User: How does a nanobody grip a helical surface where a few greasy leucines lie among many charged, mostly acidic, side chains? The target is the chemotaxis protein CheA from Desulfovibrio.

Target sequence: MQGNDEVRSLFEEESRERLAAIERGLLDLEKHGADADQAMIHGIFREAHSVKAGANLLGLKSIESLAHKLENVLEMIRRGELTPTGRIVSILLEGLDALQDLLEDLDGSESRDISRPLERLARVESLRR

Starting nanobody: QVQLQESGGGLVQAGGSLRLSCAASGNTSWIRSYGWYRQAPGKEREFVASITRLGKTEYADSVKGRFTISRDNAKNTVYLQMNSLKPEDTAVYYCAVSDDYRLSSVSDADYWGQGTQVTVSS

This is the structural model for those sequences.
């Protein structure tokens, strides 16, 4: 159990840093609009992917699902299929909020209600063509 | 409801430093950003600095490089470290909070502290 606790603690710490990087990138994207840096968009996508992958390895299904939805929306932005408007950025920030809540209580994360942020992200994702 | 308690103001000579604190208590789970604003006599309240829940900071141009906002998540406390103070920094400094990540104008703030006086003498 100690090895598992240490791995979970490391995942929590690393994921907090990744969420902070995503937040900074999203707020910068909103400010720059059409002038958004593609390298920044790619970086934000990689951060979300890493959170998803770590959650998968640890069996943290709620975190994985939410990170996966975030990743999908960020991929649409990266591919130019979706513009990061203030509304879209707000939905993504709500998803980050929910992820941070889950990370603050990993043991309780699988029972926490995340239906609203998942539904909002899924609705955005459904705009994919 | 949330209560904001500011501290750390005072009188300081130009070039000196002060550290302001703002402790938030009560229902704080909705807060997504903390900010510092200031109001000099005869002037409108203006933005100084903000920090989001996840640590992104913003500063007014007039304080960049001299002031640092930081947050202690465990204590729900935000700090403003003010270095290289100038007489024009003299003002009442207000702590503010918002449920929006985008805290930069006075209208963005949902709740305000009572303010703490900072006086910078030449």
């Amino acid at each position: 159990m100690q090895g598992n606790d240490e791995v979970r603690s490391l995942f929590e710490e690393e994921s907090r840093e990744r969420l902070a990087a995503i937040e900074r990138g999203l707020l910068d994207l909103e400010k720059h609009g059409a002038d958004a840096d593609q390298a920044m968009i790619h970086g934000i996508f990689r951060e979300a992917h890493s959170v998803k992958a770590g959650a998968n390895l640890l069996g943290l299904k709620s975190i994985e699902s939410l990170a996966h939805k975030l990743e999908n929306v960020l991929e649409m932005i990266r591919r130019g299929e979706l513009t990061p408007t203030g509304r879209i950025v707000s939905i993504l920030l709500e998803g980050l909020d929910a992820l941070q809540d889950l990370l603050e209580d990993l043991d309780g994360s699988e029972s926490r209600d995340i239906s609203r942020p998942l539904e909002r992200l899924a609705r955005v994702e459904s705009l994919r063509r | 409801q949330v209560q904001l308690q500011e501290s750390g103001g005072g009188l300081v000579q130009a070039g000196g430093s002060l550290r302001l604190s703002c402790a938030a208590s009560g229902n704080t789970s909705w807060i997504r950003s903390y900010g510092w604003y200031r109001q000099a006599p005869g002037k409108e309240r203006e933005f100084v600095a903000s920090i989001t829940r996840l640590g992104k900071t913003e500063y007014a141009d007039s304080v960049k490089g001299r002031f640092t906002i930081s947050r202690d998540n465990a204590k729900n406390t935000v700090y403003l470290q003010m270095n290289s103070l100038k007489p024009e920094d003299t003002a009442v400094y207000y702590c503010a909070v918002s449920d929006d990540y985008r805290l930069s104008s006075v209208s963005d703030a949902d709740y305000w502290g009572q303010g703490t006086q900072v006086t910078v003498s030449s």

Advisor: Burying charged groups strips away their water, so a binder generally has to offer them new partners. Every structure and binding outcome here is computed from a modeled interface, not measured. Swaps are always in the nanobody, and numbering runs sequentially along each chain.

User: What does T52H in CDR2 do?

Advisor: T52H is predicted to impair binding. Neither this design nor the starting one docks reliably, so contacts cannot explain why.

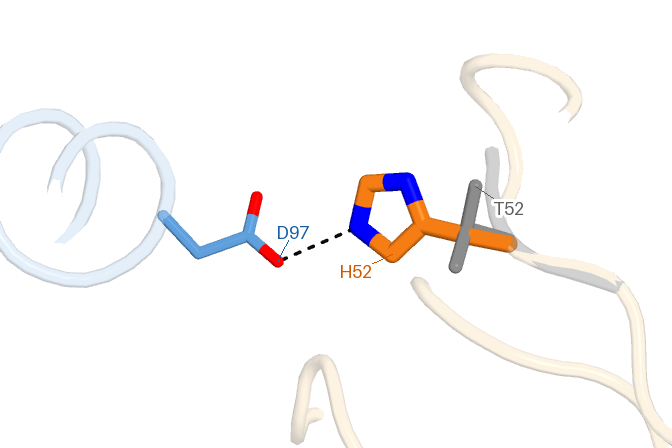
T52H near target D97, with the old binder overlaid on the new pose, the old side chain gray, the new one orange and the target blue. These views use one predicted model apiece and draw its polar contacts as dashes; a bond that most other predictions lack is treated as absent in the text.

User: And R53F, next door?

Advisor: R53F underperforms the starting nanobody in silico. Its placement is also too uncertain to interpret.

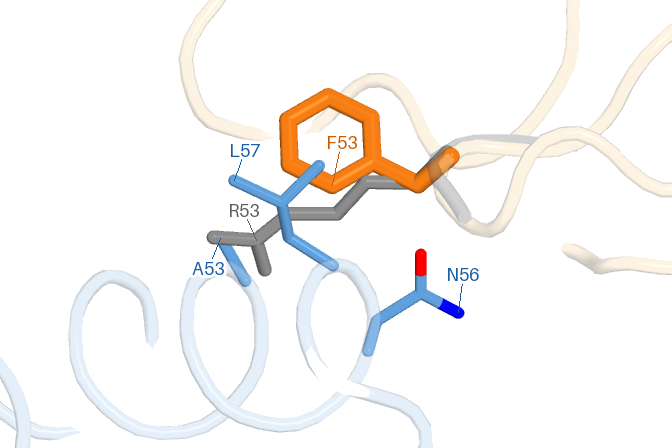
R53F near target A53, N56 and L57, with the old binder overlaid on the new pose.

User: What about R32A in CDR1?

Advisor: Computed binding goes down with R32A, again without a trustworthy pose. The starting sequence remains the current lead.

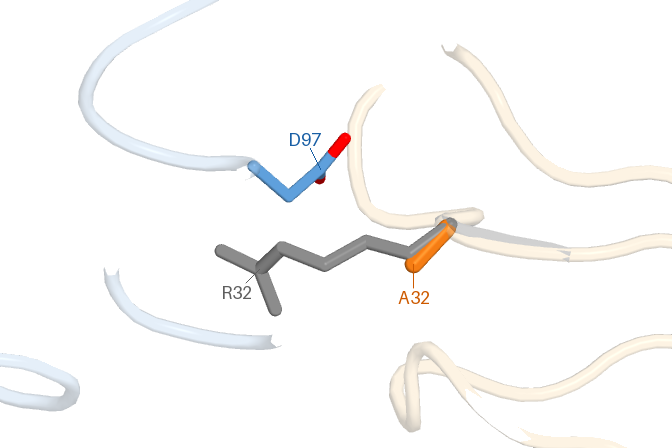
R32A near target D97, with the old binder overlaid on the new pose.

User: How does T28I/W30S/K56Y fare?

Advisor: T28I/W30S/K56Y is predicted to improve binding greatly and becomes the current lead. A defined pose emerges, with Y56 in CDR2 resting against target R24 and L27 and hydrogen bonding to D28 and K31. Tyrosine suits such a mixed patch, offering a flat ring and a polar tip. In CDR1, I28 and S30 make no lasting target contact, but the swaps arrive together, so none earns sole credit.

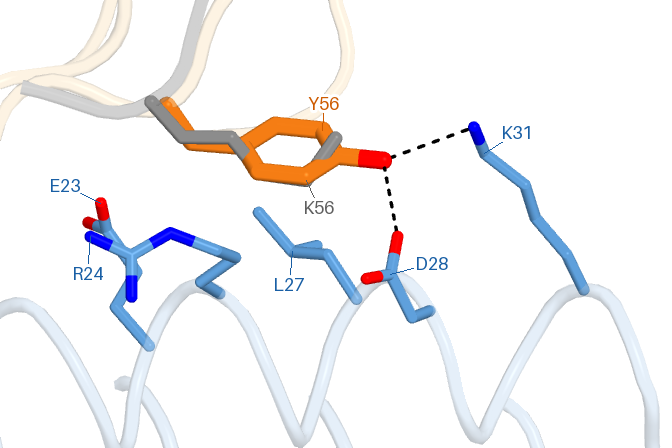
K56Y beside target E23, R24, L27, D28 and K31.

User: What happens on adding S104T in CDR3?

Advisor: S104T is predicted to be beneficial and is carried forward. Neither serine nor threonine consistently touches the target here, so contacts leave the gain unexplained.

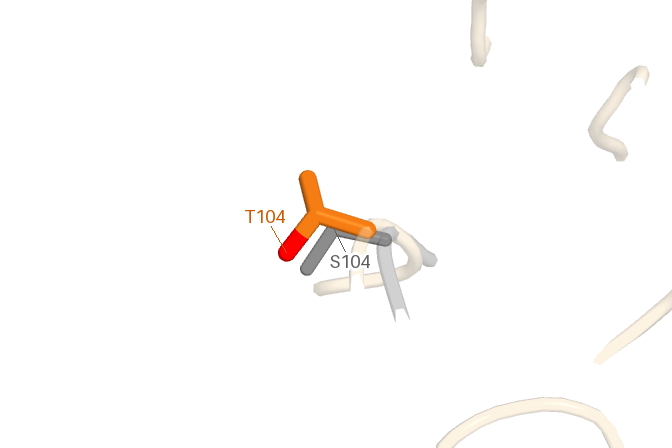
S104T, with no target residue close enough to draw.

User: And Y56I?

Advisor: Computed binding drops sharply with Y56I. In the current lead, Y56 lies against target E23, R24 and L27, hydrogen bonds to D28 and K31, and has a backbone hydrogen bond with E23. With isoleucine, no reliable pose remains, perhaps because a short, branched chain cannot replace the broad ring and its hydroxyl.

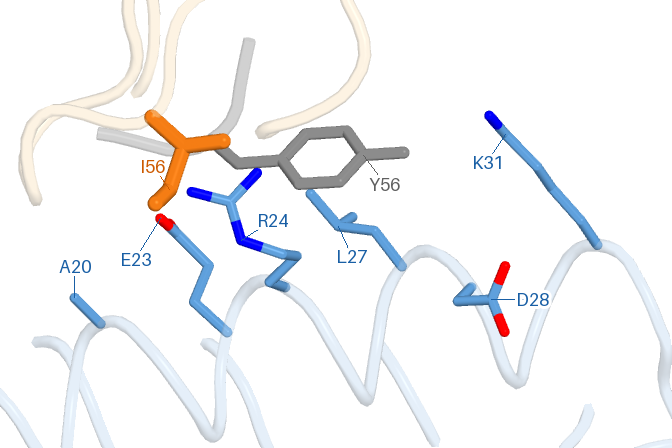
Y56I among target E23, R24, L27, D28 and K31.

User: What does Y34M in CDR1 do?

Advisor: Y34M outperforms the current lead in silico, and this design takes over. Neither residue has a persistent target contact. An effect on the nanobody's own packing is possible, but speculative.

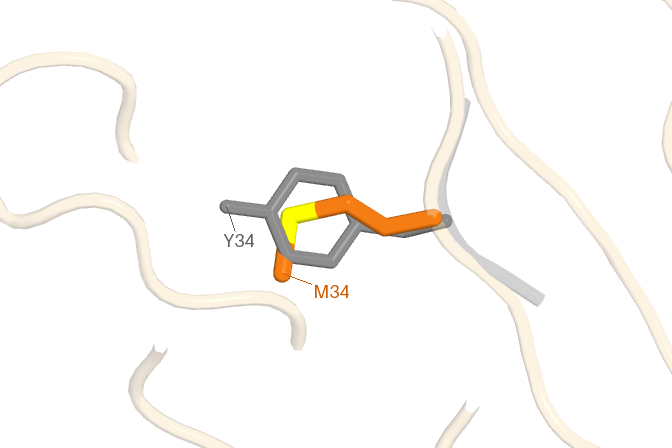
Y34M, with no target residue near enough to show.

User: How about L54A/Y56F/Y101L, spanning CDR2 and CDR3?

Advisor: L54A/Y56F/Y101L is predicted to be strongly deleterious. In the current lead, L54 nestles against target L19, E23, L96 and Q100. Nanobody Y101 lies along target L93, E94 and D97, hydrogen bonding to D97 and the backbone of the other two. The swaps remove both bulk and hydroxyls, and docking becomes uncertain, with each swap's share unknown.

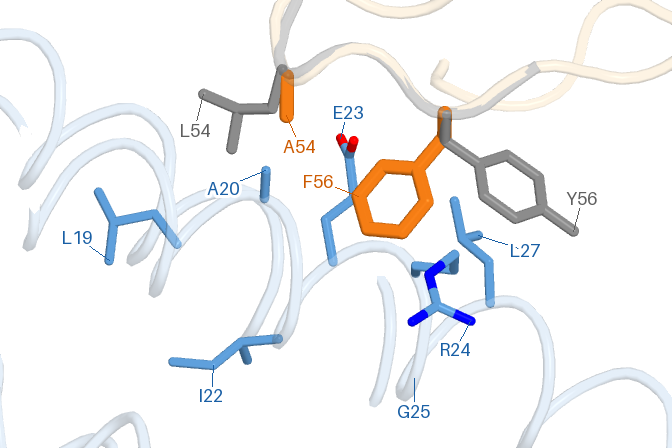
L54A and Y56F overlaid on the earlier pose, near target L19, E23, R24 and L27.

User: What about Y56W?

Advisor: Y56W underperforms in silico. Tryptophan keeps the packing against target E23, R24 and L27 and the backbone bond with E23, but loses the hydrogen bonds to D28 and K31. Its larger ring apparently preserves the pose without replacing tyrosine's hydroxyl.

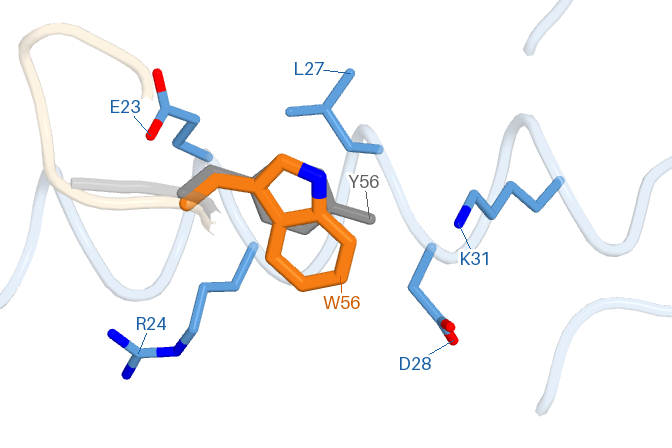
Y56W beside target E23, R24, L27, D28 and K31.

User: And Y56F alone?

Advisor: Y56F is predicted to impair binding. The packing and backbone bond survive, but the hydrogen bonds to target D28 and K31 vanish, and a new salt bridge from nanobody R53 to target D97 does not compensate. Since only the hydroxyl is removed, this is the cleanest evidence that it contributes.

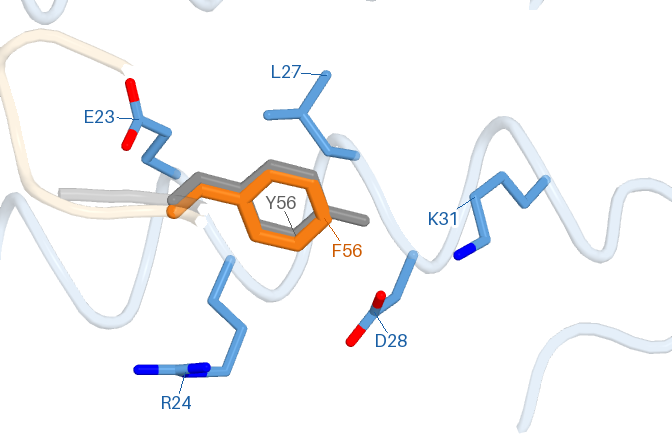
Y56F beside target E23, R24, L27, D28 and K31.

User: What comes of L54M/Y56D/R102E?

Advisor: Computed binding falls steeply with L54M/Y56D/R102E, and the design has no dependable pose. In the current lead, R102 in CDR3 forms a salt bridge with target E30 and hydrogen bonds to S90 and the G86 backbone. The new carboxylates may be repelled by this acidic surface, though that cannot be separated from losing the ring or replacing the leucine.

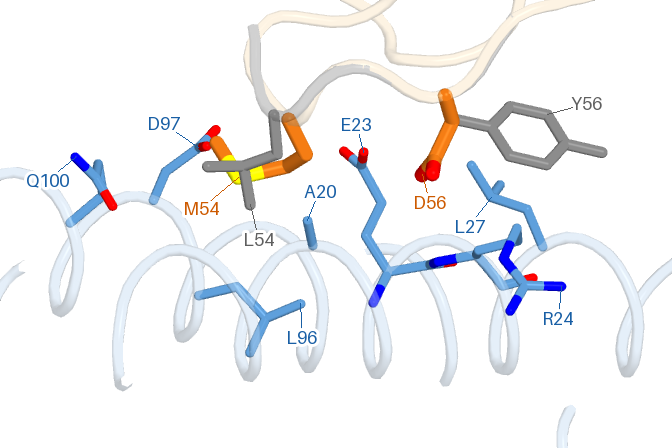
L54M and Y56D overlaid on the earlier pose, near target E23, R24, L27, L96 and Q100.

User: What does L54S do?

Advisor: L54S is predicted to be deleterious. Serine gives up leucine's contacts with target L19, L96 and Q100, sitting against A20, E23 and R24, with a hydrogen bond to E23 and a backbone one with R24. Nanobody Y56 and Y101 gain some packing, but T52 stops packing against target E23, and nanobody R53 loses target Q100 and D101. Leucine's nonpolar bulk may help seat the whole loop.

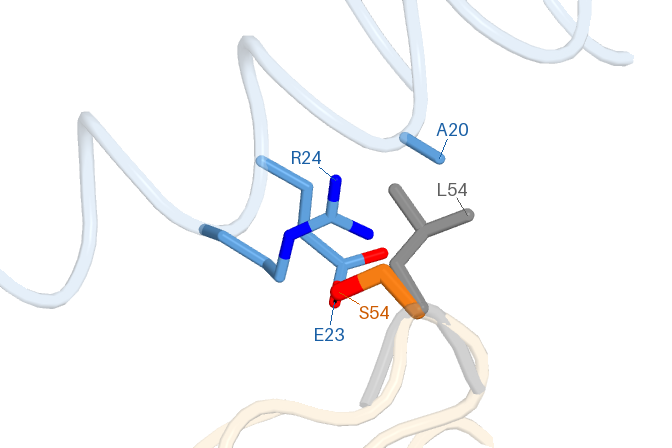
L54S near target A20, E23 and R24, with the old binder overlaid on the new pose.

User: And Y56R?

Advisor: Y56R underperforms by a wide margin in silico. Tyrosine's packing and hydrogen bonds give way to an unsettled pose. Although arginine could in principle pair with target D28, a flexible cation seems a poor substitute for an aromatic ring.

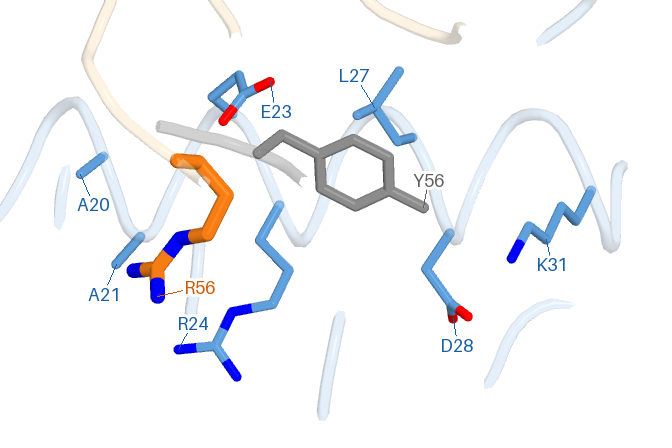
Y56R among target E23, R24, L27, D28 and K31.

User: How does T52E/L54N/Y56L fare?

Advisor: T52E/L54N/Y56L is predicted to impair binding severely. In the current lead, T52 touches and hydrogen bonds to target E23, so glutamate could bring like charges together. The nonpolar side chain at 54 and ring at 56 also go, and the design cannot be placed reliably, so no single cause stands out.

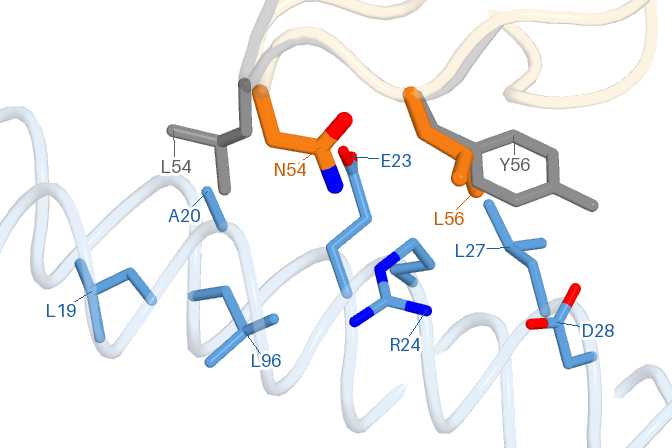
L54N and Y56L overlaid on the earlier pose, near target L19, E23, R24, L27, D28 and L96.

User: What about T52K?

Advisor: T52K sends computed binding far down. Lysine leans on target L27 and abandons threonine's contacts with E23. Nanobody L54 and G55 gain backbone hydrogen bonds with that glutamate, but Y101 loses its bond to the target E94 backbone, and R102 its bonds to target G86 and S90. The longer chain plausibly shifts the interface, disturbing CDR3 too.

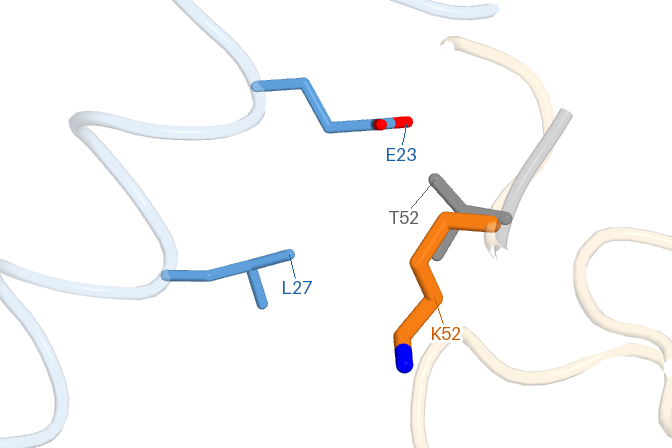
T52K beside target E23 and L27.

User: And R53T?

Advisor: R53T is predicted to be highly deleterious. Arginine lies against target Q100 and forms salt bridges with D101 and E104, whereas threonine holds no stable contact. It probably lacks both the reach and the charge for this acidic patch.

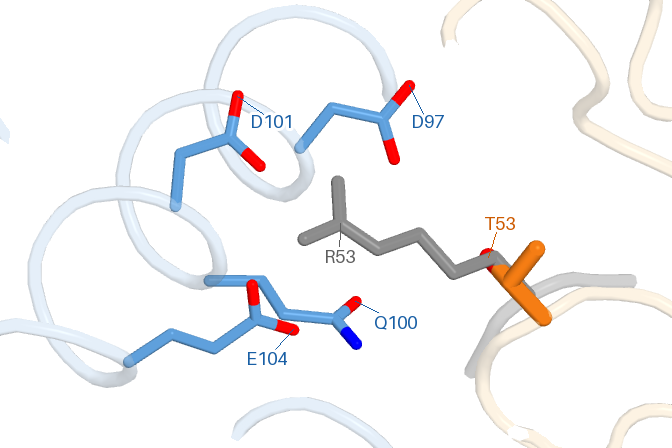
R53T near target D97, Q100, D101 and E104.

User: What does R32H do?

Advisor: R32H markedly underperforms in silico. The salt bridge to target D97 becomes a hydrogen bond, while nanobody Y56 loses its packing against target E23 and R102 its bond to the target G86 backbone. Histidine, shorter and mostly uncharged, seems unable to anchor the loop as arginine does.

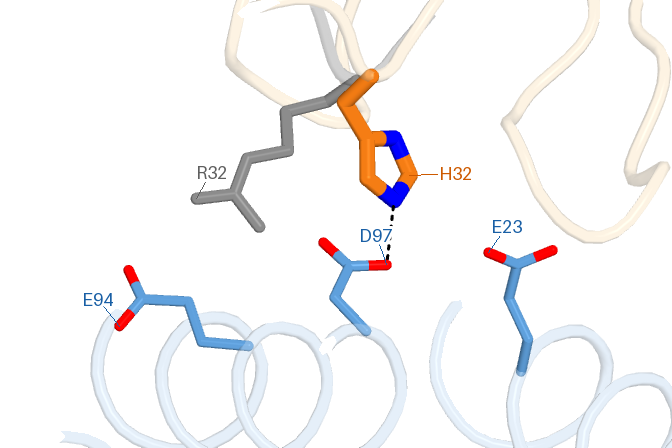
R32H with target E23, E94 and D97.

User: Which design comes out best overall?

Advisor: The current lead, carrying T28I/W30S/Y34M/K56Y/S104T, has a confidently modeled interface and is predicted to bind far better than the starting nanobody.

Final sequence: QVQLQESGGGLVQAGGSLRLSCAASGNISSIRSMGWYRQAPGKEREFVASITRLGYTEYADSVKGRFTISRDNAKNTVYLQMNSLKPEDTAVYYCAVSDDYRLTSVSDADYWGQGTQVTVSS

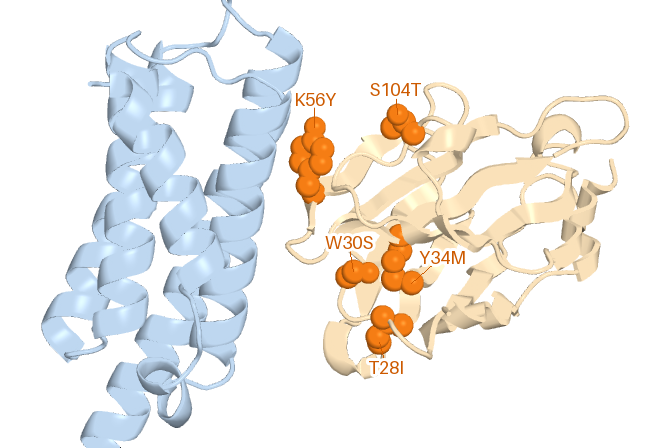
The final complex, with the target pale blue, the nanobody pale orange and side chains that differ from the start as orange spheres.

User: So what does this target want from a binder?

Advisor: The predictions favor a closely packed CDR2 surrounded by complementary charges. At nanobody position 56 they prefer tyrosine, its ring over target E23, R24 and L27 and its hydroxyl toward D28 and K31. They favor leucine at 54, against target L19 and L96, and a small, polar threonine at 52, facing target E23.

Around that center, arginines at 32 and 53 pair with target D97, D101 and E104. The model also sets nanobody Y101 along target L93, E94 and D97, R102 against target E30, and E58 against target K31, though no single swap tests these. Nanobody M34 and T104 are favored without steady target contact.

The predictions argue against nonaromatic residues at 56, serine at 54, bulkier side chains at 52 and replacing the arginines at 32 or 53. More tentatively, they discourage adding acids opposite the target's own.